User: A tyrosine sits on a strand amid the binding site of my target, a DUF1801 domain-containing protein from the Terrabacteria group. How does this 64-residue minibinder meet it?

Target: MTDQTGKQAVDAYIAAAPKEAQPLLRQLRKTIKAAAPEAEERMSYGMPHYAYKGRLVYFAVFKNHIGFYPAGYANKYPEVRRYLAGAGTLRFPLGEPLPVALIEKLVKTRVGENEAKAGSKDRSVRRSSIGRSGL

Starting binder: MEDLDDLSEKELEELAEKIYKKALKKGYTSKNSILAYAYMYTAENYIPDMKEIKYVIDLVRKKI

Backbone model:
């Protein structure tokens, strides 16, 4: 049970990706880690994901783009709308530079939300309890 | 825009089958690529909670 397992799995994921996508995937990984330095790096659902006091972000490479979940914050960061795919994800085209500054803002906003939820939950957890699933 | 929470279990099974067939048609044949496709497809097309996405992905996994 070492943190190296998640890191090694993401290393392998990127190394197995198409060679033309690998630089962008490394840049995305670096951007996420810089924005959330305390996040744990994992593999879930066939893709890299990051956790810090809850789930932060997921990404995966596809034929022509990198998918990034979750989307959100389009009112706060209007440039999100350029990359929206439906309601819930962003697509970053492989033929373009990543919007590193935007991605950093999104990840930091998620970090702040998770921290706020953990603080609120911390107060109610003192009396929360038990008897869940009940049996 | 639909919410996954509005779908019955039967409708979720039908969705999972549809997603699996779409992944194969797009050329995704490895377990990881199919699951990643399924996750992003579900998140793009539905207003989901993370638990509901997981349920759909687990159904897709059973088809692999």
């Amino acid at each position: 049970m070492t943190d190296q397992t998640g890191k090694q799995a993401v290393d392998a994921y990127i190394a197995a990706a198409p060679k033309e996508a690998q630089p962008l995937l490394r840049q995305l990984r670096k951007t996420i880690k810089a924005a959330a330095p305390e996040a744990e790096e994992r593999m879930s659902y066939g893709m890299p994901h990051y956790a810090y006091k809850g789930r932060l972000v997921y990404f995966a490479v596809f034929k022509n783009h990198i998918g990034f979940y979750p989307a959100g914050y389009a009112n706060k960061y209007p440039e999100v709308r350029r990359y929206l795919a439906g309601a819930g994800t962003l697509r970053f085209p492989l033929g373009e530079p990543l919007p590193v500054a935007l991605i950093e803002k999104l990840v930091k906003t998620r970090v702040g939300e998770n921290e706020a939820k953990a603080g609120s939950k911390d107060r109610s957890v003192r009396r929360s309890s038990i008897g869940r699933s009940g049996l | 825009m639909e919410d996954l929470d509005d779908l019955s279990e039967k409708e979720l099974e039908e969705l999972a089958e549809k997603i699996y067939k779409k992944a194969l048609k797009k050329g995704y044949t490895s377990k990881n690529s199919i699951l990643a496709y399924a996750y992003m497809y579900t998140a793009e097309n539905y207003i989901p909670d993370m638990k509901e996405i997981k349920y759909v992905i687990d159904l897709v996994r059973k088809k692999i």

Advisor: That is the target's Tyr69, touched by Tyr39, Met40 and Ala43 on the binder's second helix and Met50 and Ile53 on its third. All structures and binding changes here are computed, not measured.

User: If we swap in p.Tyr28Lys/p.Ala43Ile, does the binder hold on any differently?

Advisor: Yes, its predicted hold weakens. Originally, the binder's loop residue Tyr28 rests against target Phe62, while Ala43 meets target Tyr69 and shares a backbone hydrogen bond with Gly88. The variant cannot be placed reliably, and neither substitution can be blamed alone.

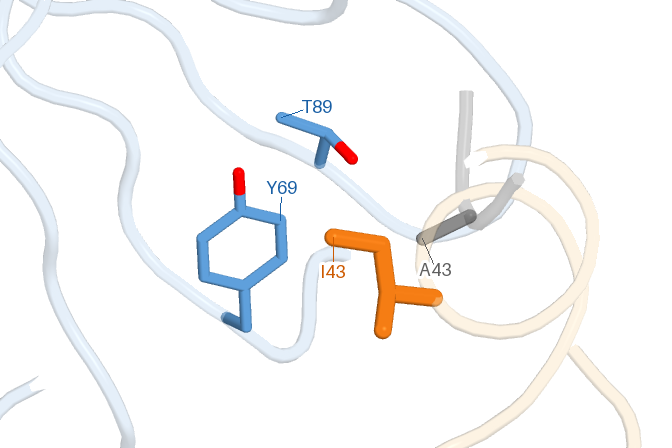
Here p.Ala43Ile appears beside target Tyr69 and Thr89, with the old side chain gray, the new orange and target residues blue. Only one of the repeated predictions is pictured each time, with dashes for its possible hydrogen bonds; the text follows the consensus of the predictions, so the two can differ.

User: Does p.Glu44Thr/p.Lys54Phe weaken or strengthen the association?

Advisor: It is predicted to weaken it. Binder Glu44, on helix 2, forms a salt bridge with target Arg91 and a hydrogen bond with Thr89; binder Lys54, on helix 3, lies against target Tyr45. Threonine cannot keep that charge pair, a possible cause, but the variant's placement is uncertain.

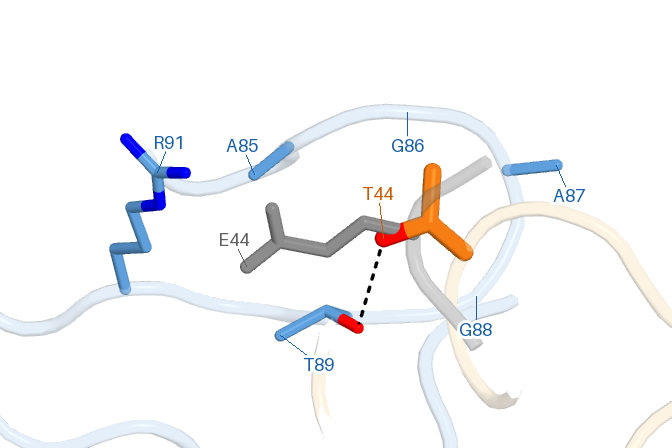
The p.Glu44Thr site is shown with target Ala85, Thr89 and Arg91.

User: I only have budget for improvements. Does p.Met40Thr qualify?

Advisor: It doesn't; predicted binding goes down. Binder Met40 nestles among target Met47, Phe59, Phe62, Gly67, Phe68, Tyr69 and Thr89. No dependable structure emerges, but threonine is probably too short and polar for this largely hydrophobic pocket.

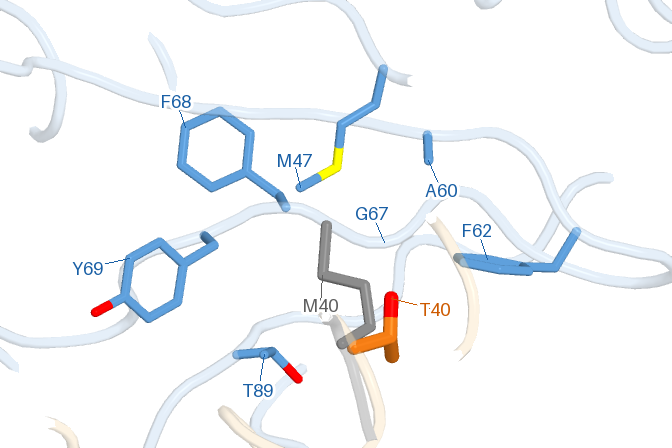
Laid onto the earlier pose, p.Met40Thr appears among target Met47, Phe62 and Tyr69.

User: Quick question: does p.Met1Gln/p.Pro48Ala bind better?

Advisor: Yes, predicted binding rises, making this the incumbent, the design that subsequent substitutions build on. Both positions lie in binder loops. Gln1 keeps methionine's contact with target Ala87 and adds a hydrogen bond to its backbone, while Ala48, like proline, only grazes target Tyr69. Either the bond or a freer loop could help.

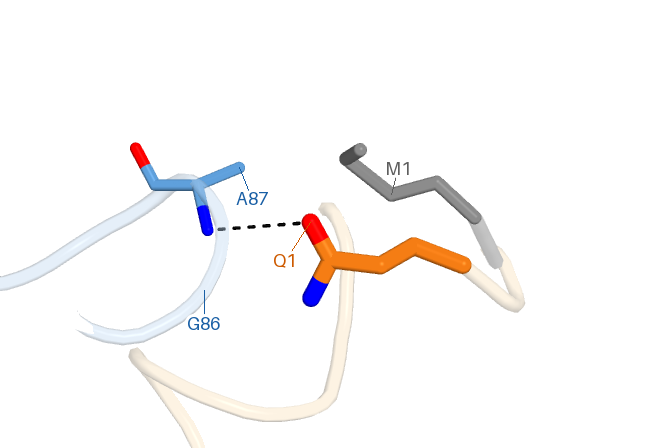
The p.Met1Gln site is shown with target Gly86 and Ala87.

User: Would p.Tyr39Arg disrupt binding?

Advisor: Yes, severely, in the prediction. The binder's Tyr39 ring lies among target Tyr45, Met47 and Tyr69. Arginine presumably brings charge where an aromatic face fits, though the variant has no trustworthy pose.

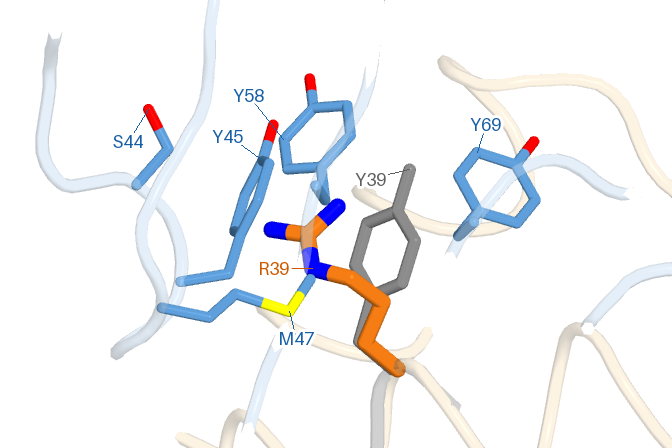
Laid onto the earlier pose, p.Tyr39Arg appears among target Tyr45, Met47, Tyr58 and Tyr69.

User: Does swapping in p.Ala43Phe change the binder's hold?

Advisor: Yes, its modelled hold is far weaker. Binder Ala43 sits close against target Tyr69 and Gly88, probably leaving no room for a ring. The variant's own contacts are unresolved.

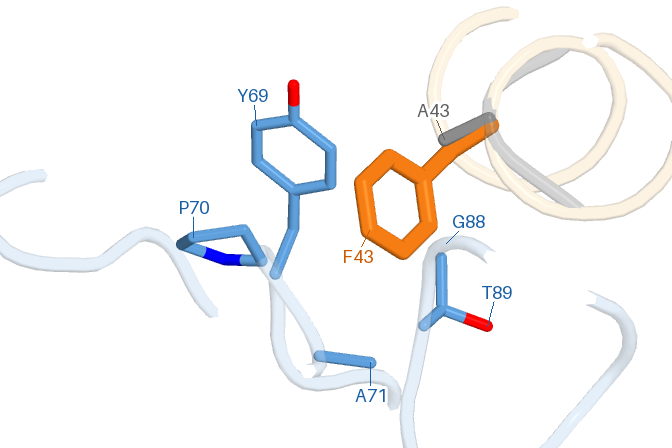
Laid onto the earlier pose, p.Ala43Phe appears beside target Tyr69, Gly88 and Thr89.

User: Does p.Glu2Ile/p.Lys26Asp weaken or strengthen the association?

Advisor: It strengthens the predicted association and becomes the incumbent. Binder loop position 2 has no lasting target contact either way. On helix 1, Asp26 gains a hydrogen bond from its backbone to target Lys63, while binder Gln1 loses its bond to target Ala87. Removing a positive charge near Lys63 may help, but this round does not separate the substitutions.

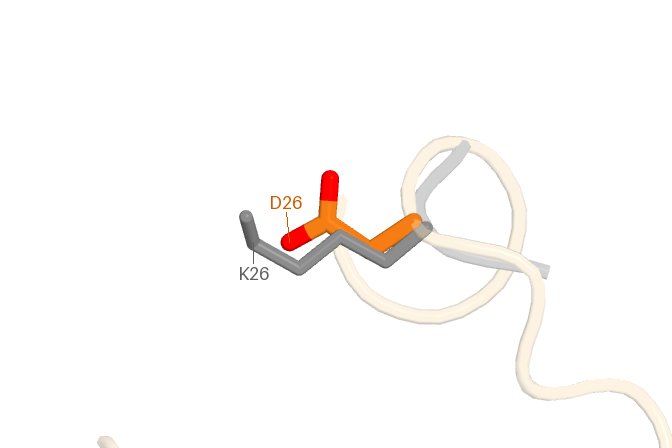
For p.Lys26Asp, the old binder is laid onto the new pose, with no target residue near enough to draw.

User: Does p.Ala43Asn earn a place in my budget?

Advisor: It doesn't; computed binding falls sharply. Asn43 hydrogen-bonds to the backbone of target Gly88, but alanine's contact with Tyr69 disappears and the binder shifts. Its Leu35, Tyr37 and Met40 lose target Tyr45, Phe62 and Met47, respectively. New contacts elsewhere apparently cannot compensate.

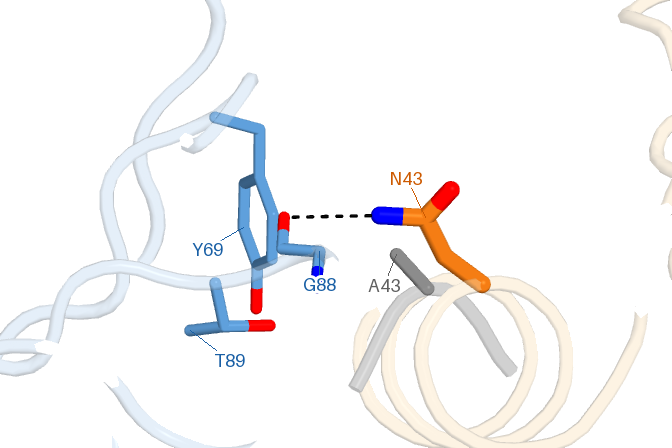
The p.Ala43Asn site is shown with target Tyr69, Gly88 and Thr89.

User: Does p.Tyr39Phe make it bind better?

Advisor: Yes, predicted binding rises greatly, and this becomes the incumbent. Binder Phe39 keeps target Tyr45, Met47 and Tyr69 and adds Tyr58, while binder Met50 now reaches target Tyr45. Only a hydroxyl is removed, suggesting that this niche prefers a ring with no polar group to bury.

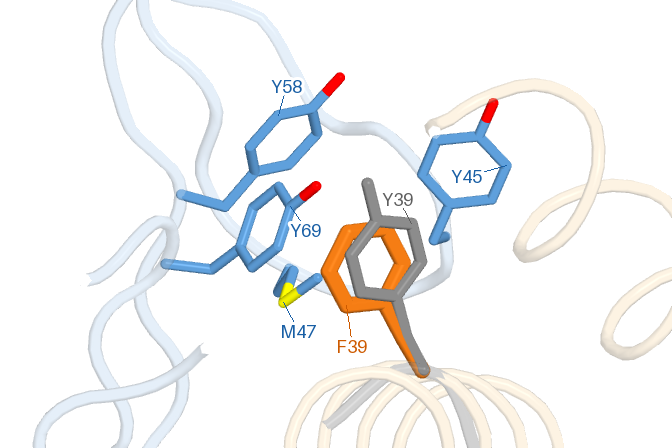
Target Tyr45, Met47, Tyr58 and Tyr69 are drawn around p.Tyr39Phe.

User: Would p.Glu44Ile/p.Asp49Ser disrupt binding?

Advisor: Yes, a large loss is expected. Ile44 still touches target Ala85 and Thr89 but forfeits the salt bridge to Arg91. Binder loop position 49 releases target Arg132, and binder Met50 leaves target Tyr69. Removing acids beside arginines plausibly costs attraction, though this round alone cannot say which matters.

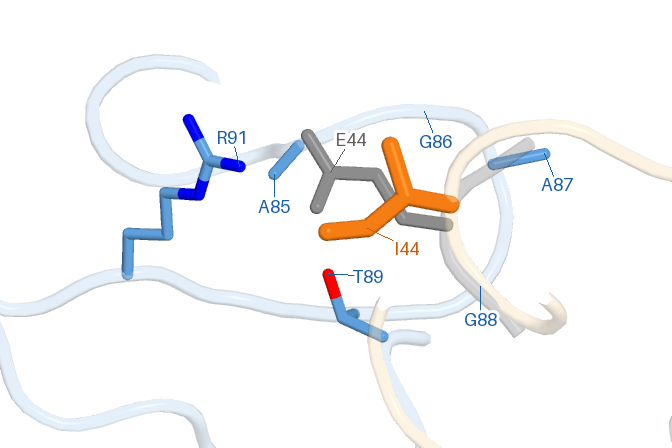
Target Ala85, Thr89 and Arg91 are drawn around p.Glu44Ile.

User: With p.Asn32Leu/p.Met40Leu, does it hold on any differently?

Advisor: Yes, its predicted grip is much weaker. Position 32, on binder helix 2, touches target Gly46 either way. Leu40 keeps target Met47, Phe62 and Gly67 but loses Phe59, Phe68, Tyr69 and Thr89; binder Met50 also loses Tyr69. Branched leucine seems to lack methionine's reach, although Leu32 may contribute.

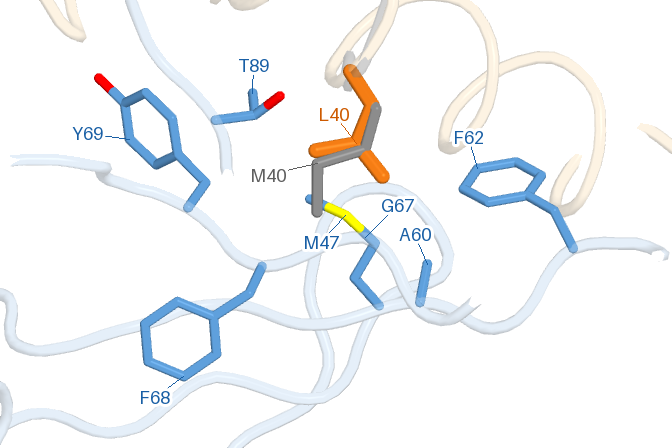
The p.Met40Leu site is shown with target Met47, Phe62, Phe68 and Tyr69.

User: Does p.Leu35Phe weaken or strengthen the association?

Advisor: Neither, by prediction, so the incumbent stays. Leu35, on binder helix 2, only brushes target Tyr45 and Gly46. The larger phenylalanine settles against Tyr45 without evident benefit.

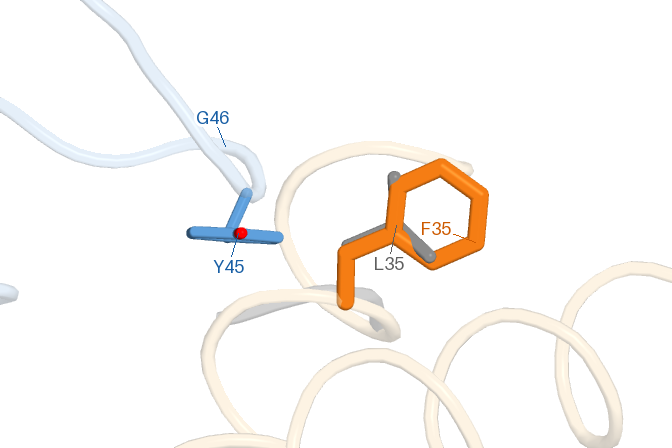
Target Tyr45 and Gly46 are drawn beside p.Leu35Phe.

User: Does p.Asp3Glu qualify for my budget?

Advisor: It doesn't; computed binding is flat. Neither acid at this binder loop position engages the target consistently, so extra length probably offers little.

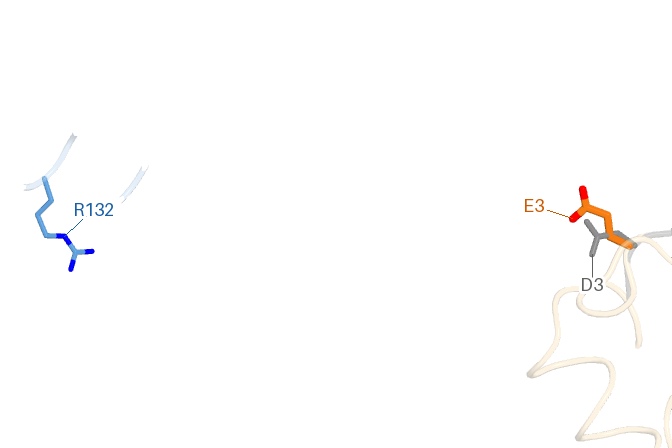
The p.Asp3Glu site is shown with target Arg132.

User: Quick question: does p.Ala43Ile alone improve binding?

Advisor: No, it is predicted to bind worse. Ile43 keeps target Tyr69 and adds Gly88 and Thr89, but binder Met50 loses target Tyr58 and binder Ile53 loses Tyr69. As with phenylalanine and asparagine, extra bulk here seems to spoil the surrounding fit.

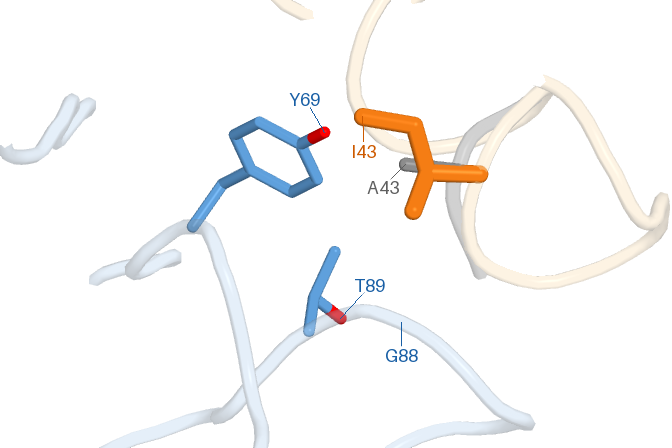
Target Tyr69, Gly88 and Thr89 are drawn around p.Ala43Ile.

User: Would p.Asp3Leu disrupt binding?

Advisor: No, modelled binding looks undisturbed, and the incumbent stays. Binder position 3 still lacks a stable partner, and binder Gln1 picks up contact with target Ala87 to no apparent effect.

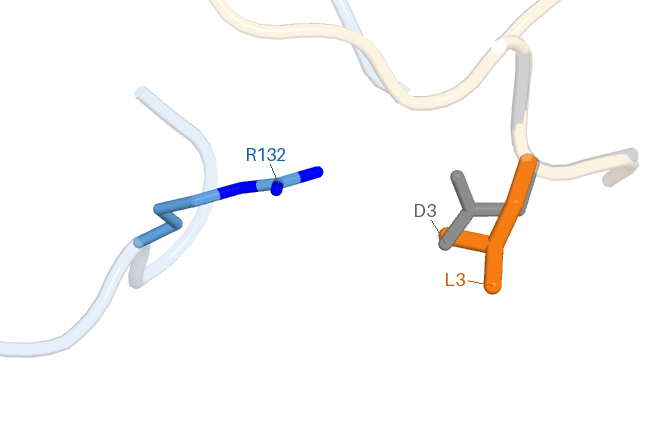
The p.Asp3Leu site is shown with target Arg132.

User: If we swap in p.Ala48Ile/p.Glu52Thr, does the hold change?

Advisor: Not really; it is predicted to stay about the same. Binder Ile48 meets target Tyr69 more fully and binder Tyr28 gains packing against target Lys63. However, binder Met50 and Ile53 lose Tyr69, and position 52, on helix 3, loses target Arg132. These changes may cancel, and neither substitution is kept.

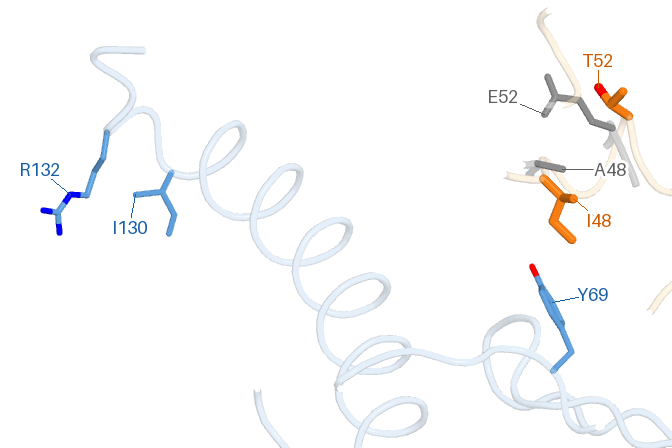
Target Tyr69, Ile130 and Arg132 are drawn with p.Ala48Ile/p.Glu52Thr.

User: Does p.Phe39Tyr/p.Glu52Asn weaken or strengthen the association?

Advisor: It weakens the computed association. Binder positions 39, 50 and 52 lose target Tyr58, Tyr45 and Arg132, respectively. The restored hydroxyl is the likelier cause, since removing it alone helps greatly and the previous round tolerates replacing Glu52.

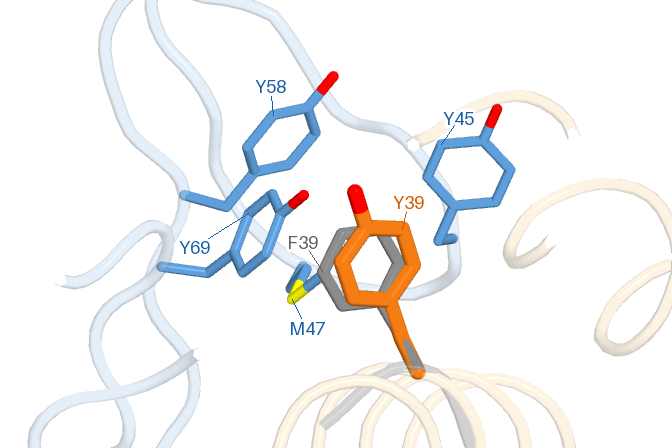
Target Tyr45, Met47, Tyr58 and Tyr69 are drawn around p.Phe39Tyr.

User: Is p.Leu35Met/p.Lys51Gly an improvement worth budgeting for?

Advisor: It isn't; predicted binding is level. Binder Met35 leans on target Tyr45 more than leucine does, while position 51, on binder helix 3, has no persistent target contact before or after. Again, added packing at position 35 brings no evident reward.

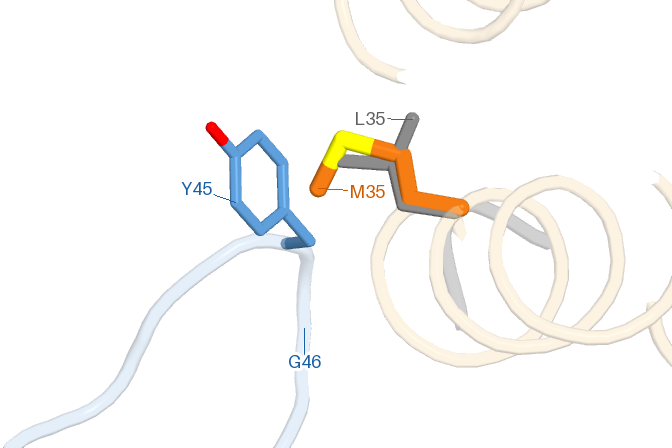
Target Tyr45 and Gly46 are drawn beside p.Leu35Met.

User: Does p.Asp49Ser alone make it bind better?

Advisor: No, expected binding stays about the same, so the incumbent stands. Serine gives up aspartate's contact with target Arg132 at no apparent cost. That points to the replacement of binder Glu44 as the main problem in p.Glu44Ile/p.Asp49Ser.

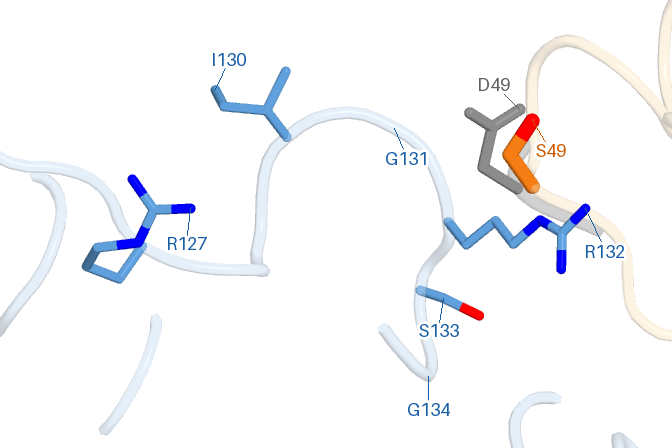
The p.Asp49Ser site is shown with target Arg127, Ile130 and Arg132.

User: Which design comes out best overall?

Advisor: The one carrying p.Met1Gln/p.Glu2Ile/p.Lys26Asp/p.Tyr39Phe/p.Pro48Ala. It is predicted to bind far better than the start, with a confidently modelled interface.

Its sequence: QIDLDDLSEKELEELAEKIYKKALKDGYTSKNSILAYAFMYTAENYIADMKEIKYVIDLVRKKI

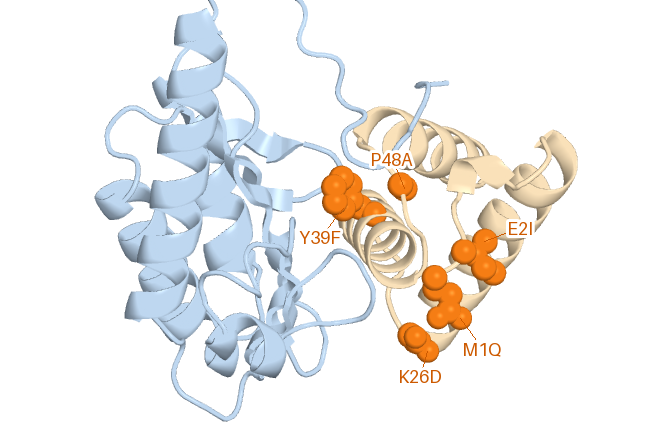
The whole complex shows the target pale blue, the binder pale orange and side chains differing from the start as orange spheres.

User: What does this target want from a binder?

Advisor: The predictions favor a helix that fits nonpolar side chains into the target's aromatic surface. On the binder, that means phenylalanine at 39 among target Tyr45, Met47, Tyr58 and Tyr69; long, unbranched methionine at 40; and small alanine at 43. Beside them, binder Glu44 pairs with target Arg91. From helix 3, binder Met50 and Ile53 help cover target Tyr69, though neither is varied here.

Binder positions 3, 35 and 49 appear tolerant, and contact with target Arg132 seems dispensable. The predictions argue against a hydroxyl or positive charge at 39, shorter branched residues at 40, extra bulk at 43 and losing the acid at 44.